Antibody Fv design against a YopX domain protein

The target is a YopX protein domain-containing protein from Acidaminococcus.

Target sequence: MQQGLYRGFCRKCGVWVEGNLIQGFHGEKYILDNDPDDDYYHGLHPVAPESVGKYSGFDTLGETLYGGDICKDQNGYMGLVLYNKESGTWVWIREDGEIYRLADVFNNLAFYDTLFEESEEGPTSKLIKSLMEKGILEDVTEGGEQ

Starting Fv, numbered sequentially along each chain: VH: DVQLQESGPSLVKPSQTLSLTCSVTGDSVISGVWSWIRKFPGNRLEYMGYVTSYGNTDYNPSLKSRISITRDTSKNQYYLDLNSVTTEDTATYYCANRFLEYWGQGTLVTVSA VL: DIVLTQSPATLSVTPGNSVSLSCRASQSVGNALHWYQQKSHESPRLLIKAAKTLESGIPSRFSGSGSGTDFTLSINSVETEDFGMYFCQQDKLFKTTFGGGTKLEIK

Computed backbone of the complex, before any changes:
Amino acid sequence: MQQGLYRGFCRKCGVWVEGNLIQGFHGEKYILDNDPDDDYYHGLHPVAPESVGKYSGFDTLGETLYGGDICKDQNGYMGLVLYNKESGTWVWIREDGEIYRLADVFNNLAFYDTLFEESEEGPTSKLIKSLMEKGILEDVTEGGEQ
Amino acid sequence: DVQLQESGPSLVKPSQTLSLTCSVTGDSVISGVWSWIRKFPGNRLEYMGYVTSYGNTDYNPSLKSRISITRDTSKNQYYLDLNSVTTEDTATYYCANRFLEYWGQGTLVTVSA
Amino acid sequence: DIVLTQSPATLSVTPGNSVSLSCRASQSVGNALHWYQQKSHESPRLLIKAAKTLESGIPSRFSGSGSGTDFTLSINSVETEDFGMYFCQQDKLFKTTFGGGTKLEIK
């Protein structure tokens, strides 16, 4: 069984869940997790739509990387994990505007934060604003979707 | 502004579990990486480990059999449990983020019979 | 584990003089070395990150140099507020260790 393809925050449960994404007719999002010990609605969790991120296929030092994740490298640069639809590949977009294929750099990254309910004055918000001002990002919803 | 505050007992008996709470304000533990550090008498610092809001942990190998770091996103808190303490665990305990940019004020915990 | 050795253990200085504090790593940490100040009854404060990058709000009399295994924190014209403990910290491959500290005290 492949690990969950998506991660989202269940406000009712107070936890992040991983699993298969299910969309309702009116934009609702649910994640069906694979936890055999979870008896909440047979593993179906309503999640905040803006929190949902897709698994990138890459792990770093045992930390699973999803779209919308913010990571630091060994030199302290901060950057955003996203799927680039134009190139068809996962990338890490560094705070200075440099763009790397995630496949080339993932082993040198450490998880810092993810796009969800971050402080407007915090490093994550400043990163996103800077990348949008540089024209590298369009409007980014929380959860790392373009 | 991010602020961290440690709370818990100041005195713990040998062989018991030391349990501390870190309360976070000005940011959310929903999405970050949160750590514990301690400073022994004599000013030696030790990085104890961290937990992500997703439950992933990494512990100092010297503590792996005794340490647990957990979080509660609904209370915006994370916790340290250190089992089977001895007098050598007497230290000032700090909470901080993974990259040590924000520190709590520290709480002295004495392990004594 | 990567061991960081700081020297000297104690450094006595008259305000106005300049000092250098040493941190040596048991194996290369590249630039993944950071400097902290801790005054009495306070939490550590980040001064220098990535060997030589001055943290925002830190006075320019502080500077860092070195790479690999040998690192130096310099304080140009020490002020009375600078007395206290100084620690180096490394996080190569994100496995954090600290040096033993240098106490900077008034001569």

All structures here are computer models, and the binding outcomes are predictions drawn from them, not measurements.

1. Heavy-chain Ser53Asn is paired with light-chain Phe94Ser. Ser53 only grazes target Trp16, while Phe94 lies against target Leu61, Asp73, Gln74 and Asn108 through Ala110. The pair is predicted to be very harmful, and no reliable complex emerges. Serine probably cannot fill the space the ring leaves.

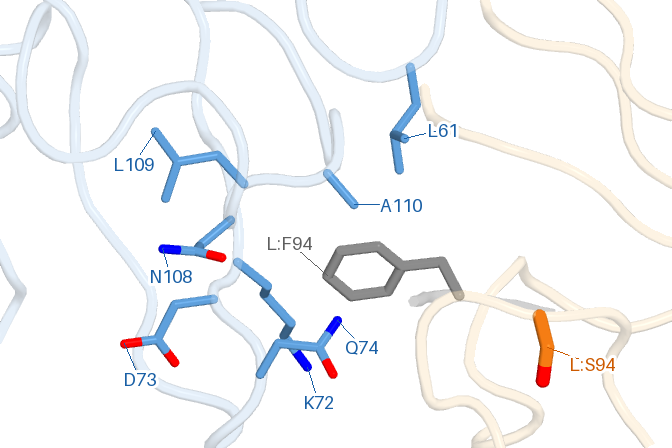
Light-chain Phe94Ser overlaid on the earlier pose near target Leu61, Gln74 and Leu109, with the old side chain gray, the new one orange and target residues blue. The close-ups each come from a single predicted structure, whose polar contacts are dashed; the text goes by what most predictions agree on, which may be fewer bonds.

2. Light-chain Phe94Ser now accompanies heavy-chain Ser31His, which replaces a serine hydrogen-bonded to target Asp113. Predicted binding is far weaker, again without a dependable pose. Losing Phe94 is the common thread, though it is never tested alone.

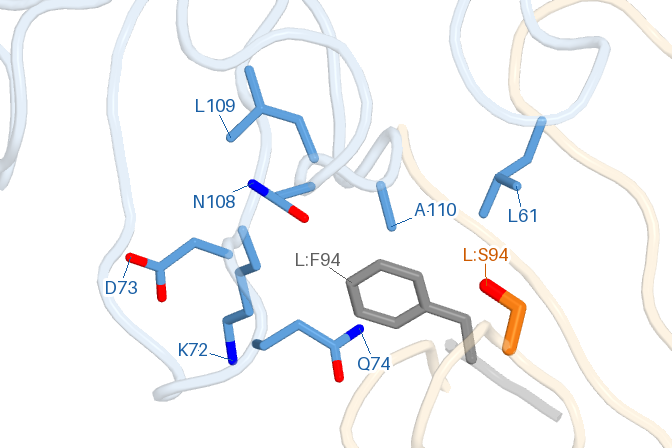
Light-chain Phe94Ser overlaid on the earlier pose among target Leu61, Asp73 and Ala110.

3. Light-chain Leu93Gln changes a residue whose backbone hydrogen-bonds to target Gln74. It is predicted to be strongly deleterious, leaving the docking uncertain. Glutamine could make the same backbone bond, so the contacts do not explain this.

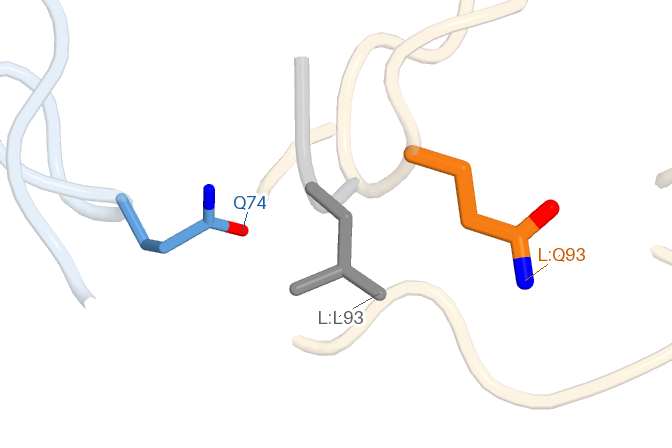
Light-chain Leu93Gln overlaid on the earlier pose beside target Gln74.

4. Heavy-chain Ser31Lys and Tyr50Ala replace residues that hydrogen-bond to target Asp113 and Glu63, respectively. The predicted effect is neutral, so the baseline, the best design so far, remains the starting Fv. Lys31 forms a salt bridge with Asp113 and touches target Phe116, but Ala50 makes no lasting contact, and heavy-chain Arg98 loses its bonds to target Glu63 and Phe111. Gains and losses may cancel.

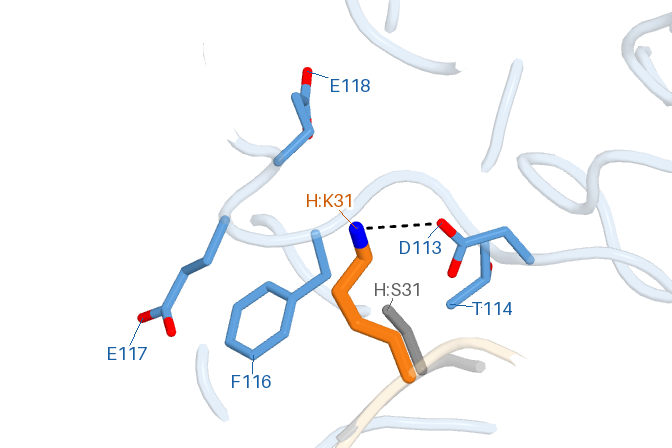
Heavy-chain Ser31Lys with target Asp113, Phe116 and Glu118.

5. Heavy-chain Val33Ile and Tyr54His alter two neighbors of target Phe111; Tyr54 also rests against target Trp16 and hydrogen-bonds to target Arg7. The variant is predicted to bind much more weakly and cannot be placed reliably. Crowding by isoleucine or the shorter reach of histidine could be responsible.

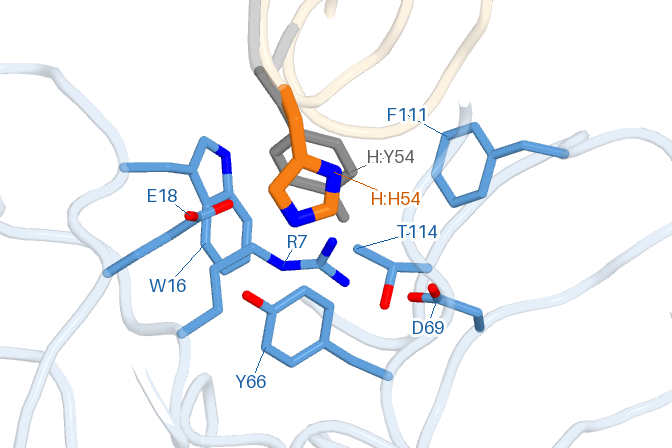
Heavy-chain Tyr54His overlaid on the earlier pose near target Arg7, Trp16 and Phe111.

6. Light-chain Lys92Leu replaces a lysine that only brushes target Gln74. The substitution is predicted to be helpful and enters the baseline. Leu92 is just as peripheral, although heavy-chain Tyr54 now reaches target Tyr66. The local contacts offer no clear reason for the gain.

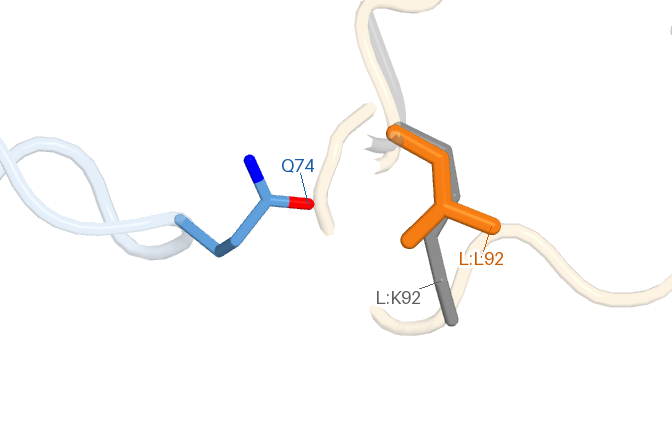
Light-chain Lys92Leu beside target Gln74.

7. Heavy-chain Ile30Arg comes with Tyr54Asp. Ile30 nestles against target Phe9, Trp16 and Phe116, while Tyr54 contacts several target aromatics and hydrogen-bonds to target Arg7 and Asp69. This is predicted to be highly deleterious, with no credible pose. Arginine may suit the nonpolar patch poorly, and aspartate may be repelled by Asp69.

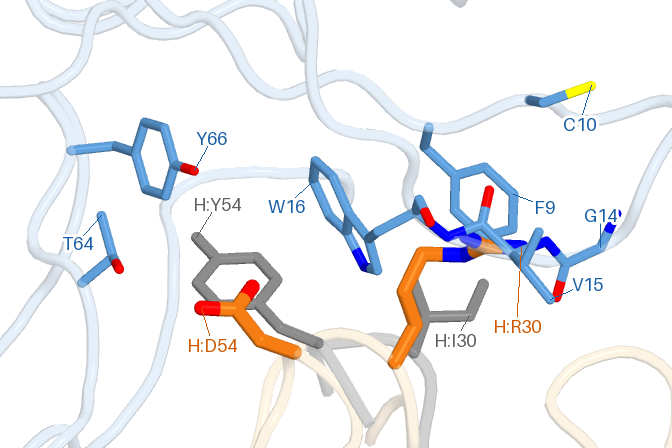
Heavy-chain Tyr54Asp and Ile30Arg overlaid on the earlier pose near target Phe9, Trp16 and Tyr66.

8. Heavy-chain Tyr102Phe removes the hydroxyl from a ring at the fringe of target Pro123. It is predicted to be harmless but no improvement, and is not kept. Phe102 settles against the proline, apparently too minor a contact to matter.

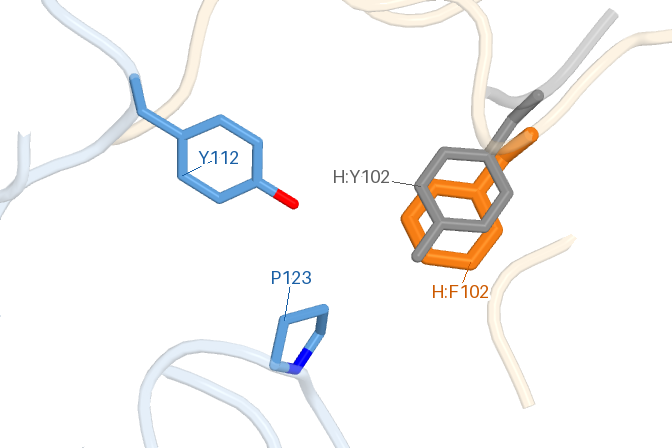
Heavy-chain Tyr102Phe with target Tyr112 and Pro123.

9. Heavy-chain Ser31Arg and Tyr54Arg replace the serine bonded to target Asp113 and the tyrosine bonded to target Arg7 and Asp69. The pair is predicted to bind more tightly, and both join the baseline. Arg31 forms a salt bridge with Asp113, bonds to the backbone of target Phe116 and lies along target Glu117 and Glu118. Arg54 pairs with target Glu18 and Glu63, despite sitting near the positive Arg7. Both plausibly exploit the acidic surface, but their shares cannot be separated.

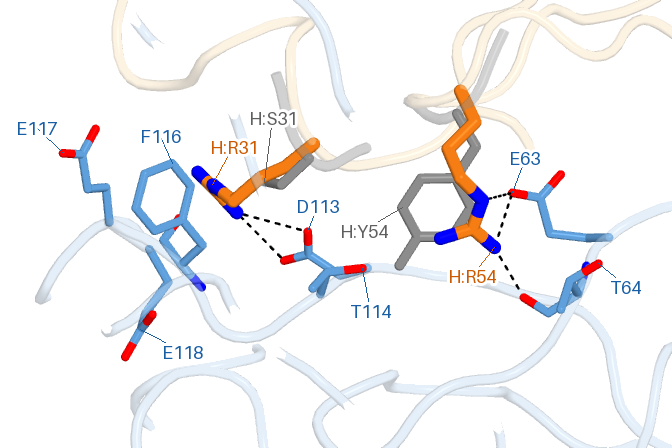
Heavy-chain Tyr54Arg and Ser31Arg with target Glu63, Asp113 and Phe116.

10. Heavy-chain Val33Leu and Arg98Gly change the valine touching target Phe111 and the arginine bonded to its backbone. The prediction is for much weaker binding. The Fv shifts: Leu33 meets target Leu61 and Ala110, Gly98 holds no contact, and heavy-chain Ile30 leaves its aromatic patch. The original pair probably helps position the heavy chain.

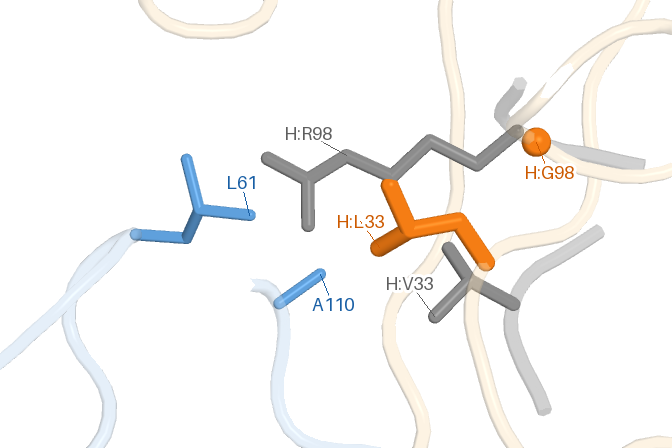
Heavy-chain Val33Leu and Arg98Gly near target Leu61 and Ala110, with the old binder overlaid on the new pose.

11. Heavy-chain Ile30Val shortens a side chain touching target Phe9 and Phe116, while heavy-chain Tyr50Arg replaces a ring now just skimming target Leu61. Together they are predicted to be very harmful, and the pose becomes unreliable. Lost nonpolar contact or a poorly accommodated charge could each contribute.

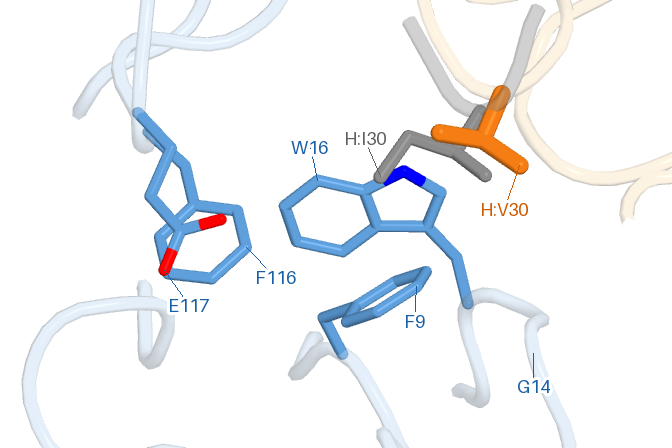
Heavy-chain Ile30Val with target Phe9, Trp16 and Phe116.

12. Heavy-chain Gly32Arg is combined with Phe99Leu. The Gly32 backbone bonds to target Asp113, and Phe99 sits against target Lys72, Ala110 and Tyr112. A strongly deleterious effect is predicted, with no trustworthy complex. Arginine may not fit where glycine approaches so closely, and leucine lacks the ring's flat face.

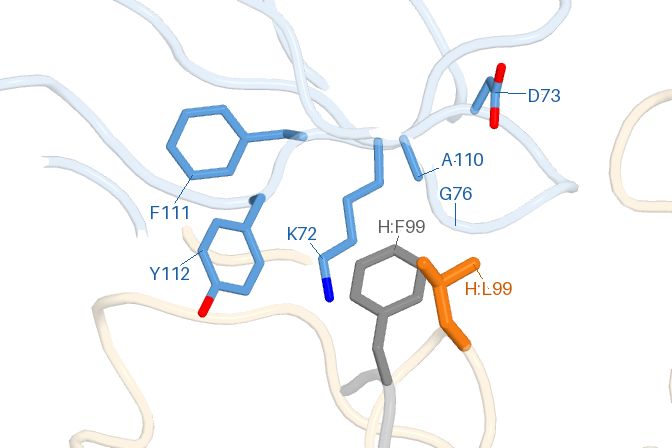
Heavy-chain Phe99Leu with target Lys72, Ala110 and Tyr112.

13. Heavy-chain Arg54Tyr gives up the salt bridges to target Glu18 and Glu63, and heavy-chain Phe99Gln removes the ring beside target Lys72, Ala110 and Tyr112. This variant is predicted to bind far more weakly. Tyr54 recovers its earlier contacts, but Gln99 holds only Tyr112, and light-chain Leu93 loses its bond to target Gln74. Since earlier baselines carried Tyr54, glutamine is the likelier cause.

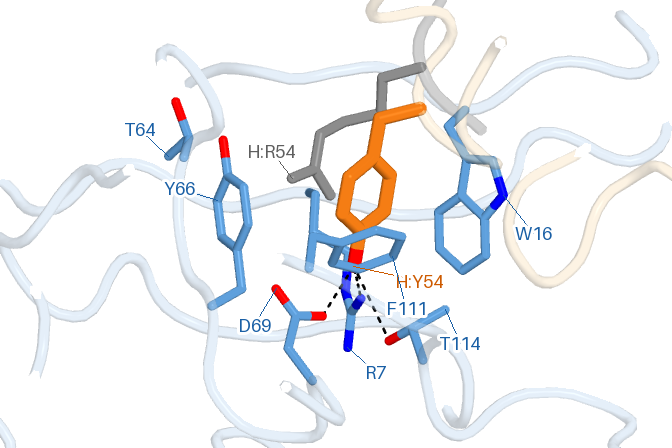
Heavy-chain Arg54Tyr with target Arg7, Trp16 and Asp69.

14. Heavy-chain Arg31Ser and light-chain Leu92Lys revert the residues lying along target Asp113 and Phe116 through Glu118, and near target Gln74, respectively. The reversal is predicted to be harmful. Ser31 bonds to Asp113 and target Thr114 but lacks the salt bridge, and heavy-chain Asp27 sits close to the like-charged Glu118. That may contribute, as may undoing round 6.

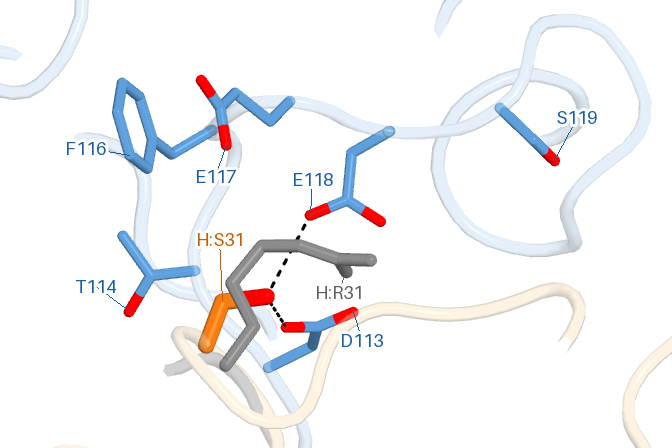
Heavy-chain Arg31Ser with target Asp113, Thr114 and Glu118.

15. Heavy-chain Arg54Tyr, replacing the arginine paired with target Glu18 and Glu63, comes with light-chain Gly30Glu at a position without steady target contact. The combination is predicted to be beneficial and becomes the baseline. Tyr54 hydrogen-bonds to target Arg7, Asp69 and Thr114 and lies against target Trp16, Tyr66 and Phe111. Heavy-chain Tyr50 and Arg98 re-engage Glu63. Light-chain Glu30 makes no lasting contact, so the tyrosine is the more visible explanation, though neither is isolated.

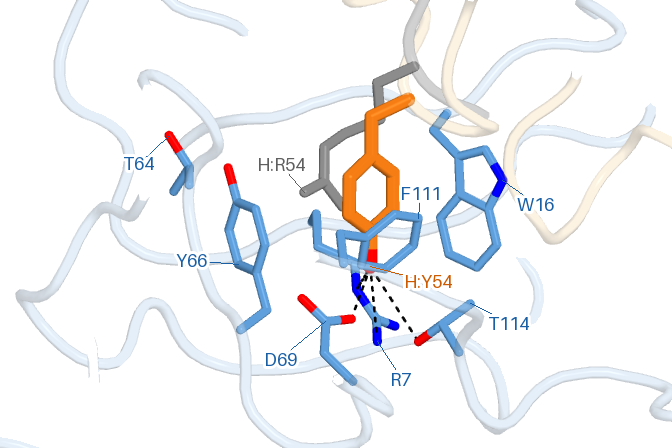
Heavy-chain Arg54Tyr among target Arg7, Tyr66, Asp69 and Phe111.

16. Heavy-chain Arg31Ser and Tyr54Phe remove the salt bridge to target Asp113 and the hydroxyl beside target Arg7, Asp69 and Thr114. Predicted binding is much weaker. Ser31 keeps only a hydrogen bond to Asp113. Phe54 still touches target Arg7, Trp16 and Phe111 but makes no hydrogen bonds, suggesting that a ring alone is insufficient, although serine may share the blame.

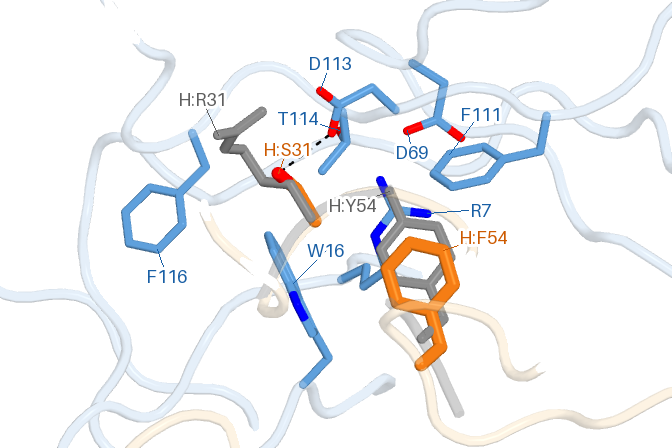
Heavy-chain Tyr54Phe and Arg31Ser with target Arg7, Asp69 and Asp113.

The best design is that of round 15, carrying heavy-chain Ser31Arg and light-chain Gly30Glu and Lys92Leu. Its modeled interface is confident, and it is predicted to bind far more tightly than the starting Fv.

Final sequence: VH: DVQLQESGPSLVKPSQTLSLTCSVTGDSVIRGVWSWIRKFPGNRLEYMGYVTSYGNTDYNPSLKSRISITRDTSKNQYYLDLNSVTTEDTATYYCANRFLEYWGQGTLVTVSA VL: DIVLTQSPATLSVTPGNSVSLSCRASQSVENALHWYQQKSHESPRLLIKAAKTLESGIPSRFSGSGSGTDFTLSINSVETEDFGMYFCQQDLLFKTTFGGGTKLEIK

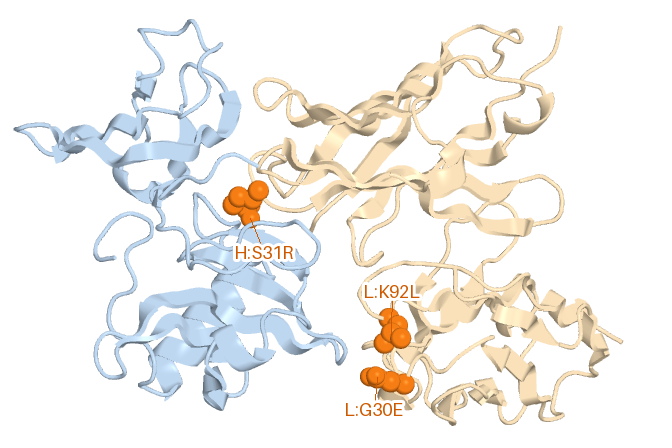
The final complex, with the target pale blue, the binder pale orange and side chains that differ from the start as orange spheres.

The predictions favor nonpolar anchors surrounded by well-matched polar groups. The anchors are heavy-chain Ile30 against target Phe9 and Phe116, heavy-chain Val33 against target Phe111, heavy-chain Phe99 beside target Tyr112, and light-chain Phe94 near target Leu61 and Leu109. Heavy-chain 54 does best in designs with tyrosine, which offers both a ring and a hydroxyl, though arginine is workable.

Among charges, the models favor heavy-chain Arg31 at target Asp113, heavy-chain Arg98 at target Glu63 (supported by heavy-chain Tyr50), and heavy-chain Glu101, which pairs with target Lys72. Leucine is preferred at light-chain 92 and 93, for reasons the contacts leave open. The changes to avoid are shrinking the aromatic anchors, making them polar, and enlarging heavy-chain Gly32 or Val33, although these cautions rest on paired substitutions.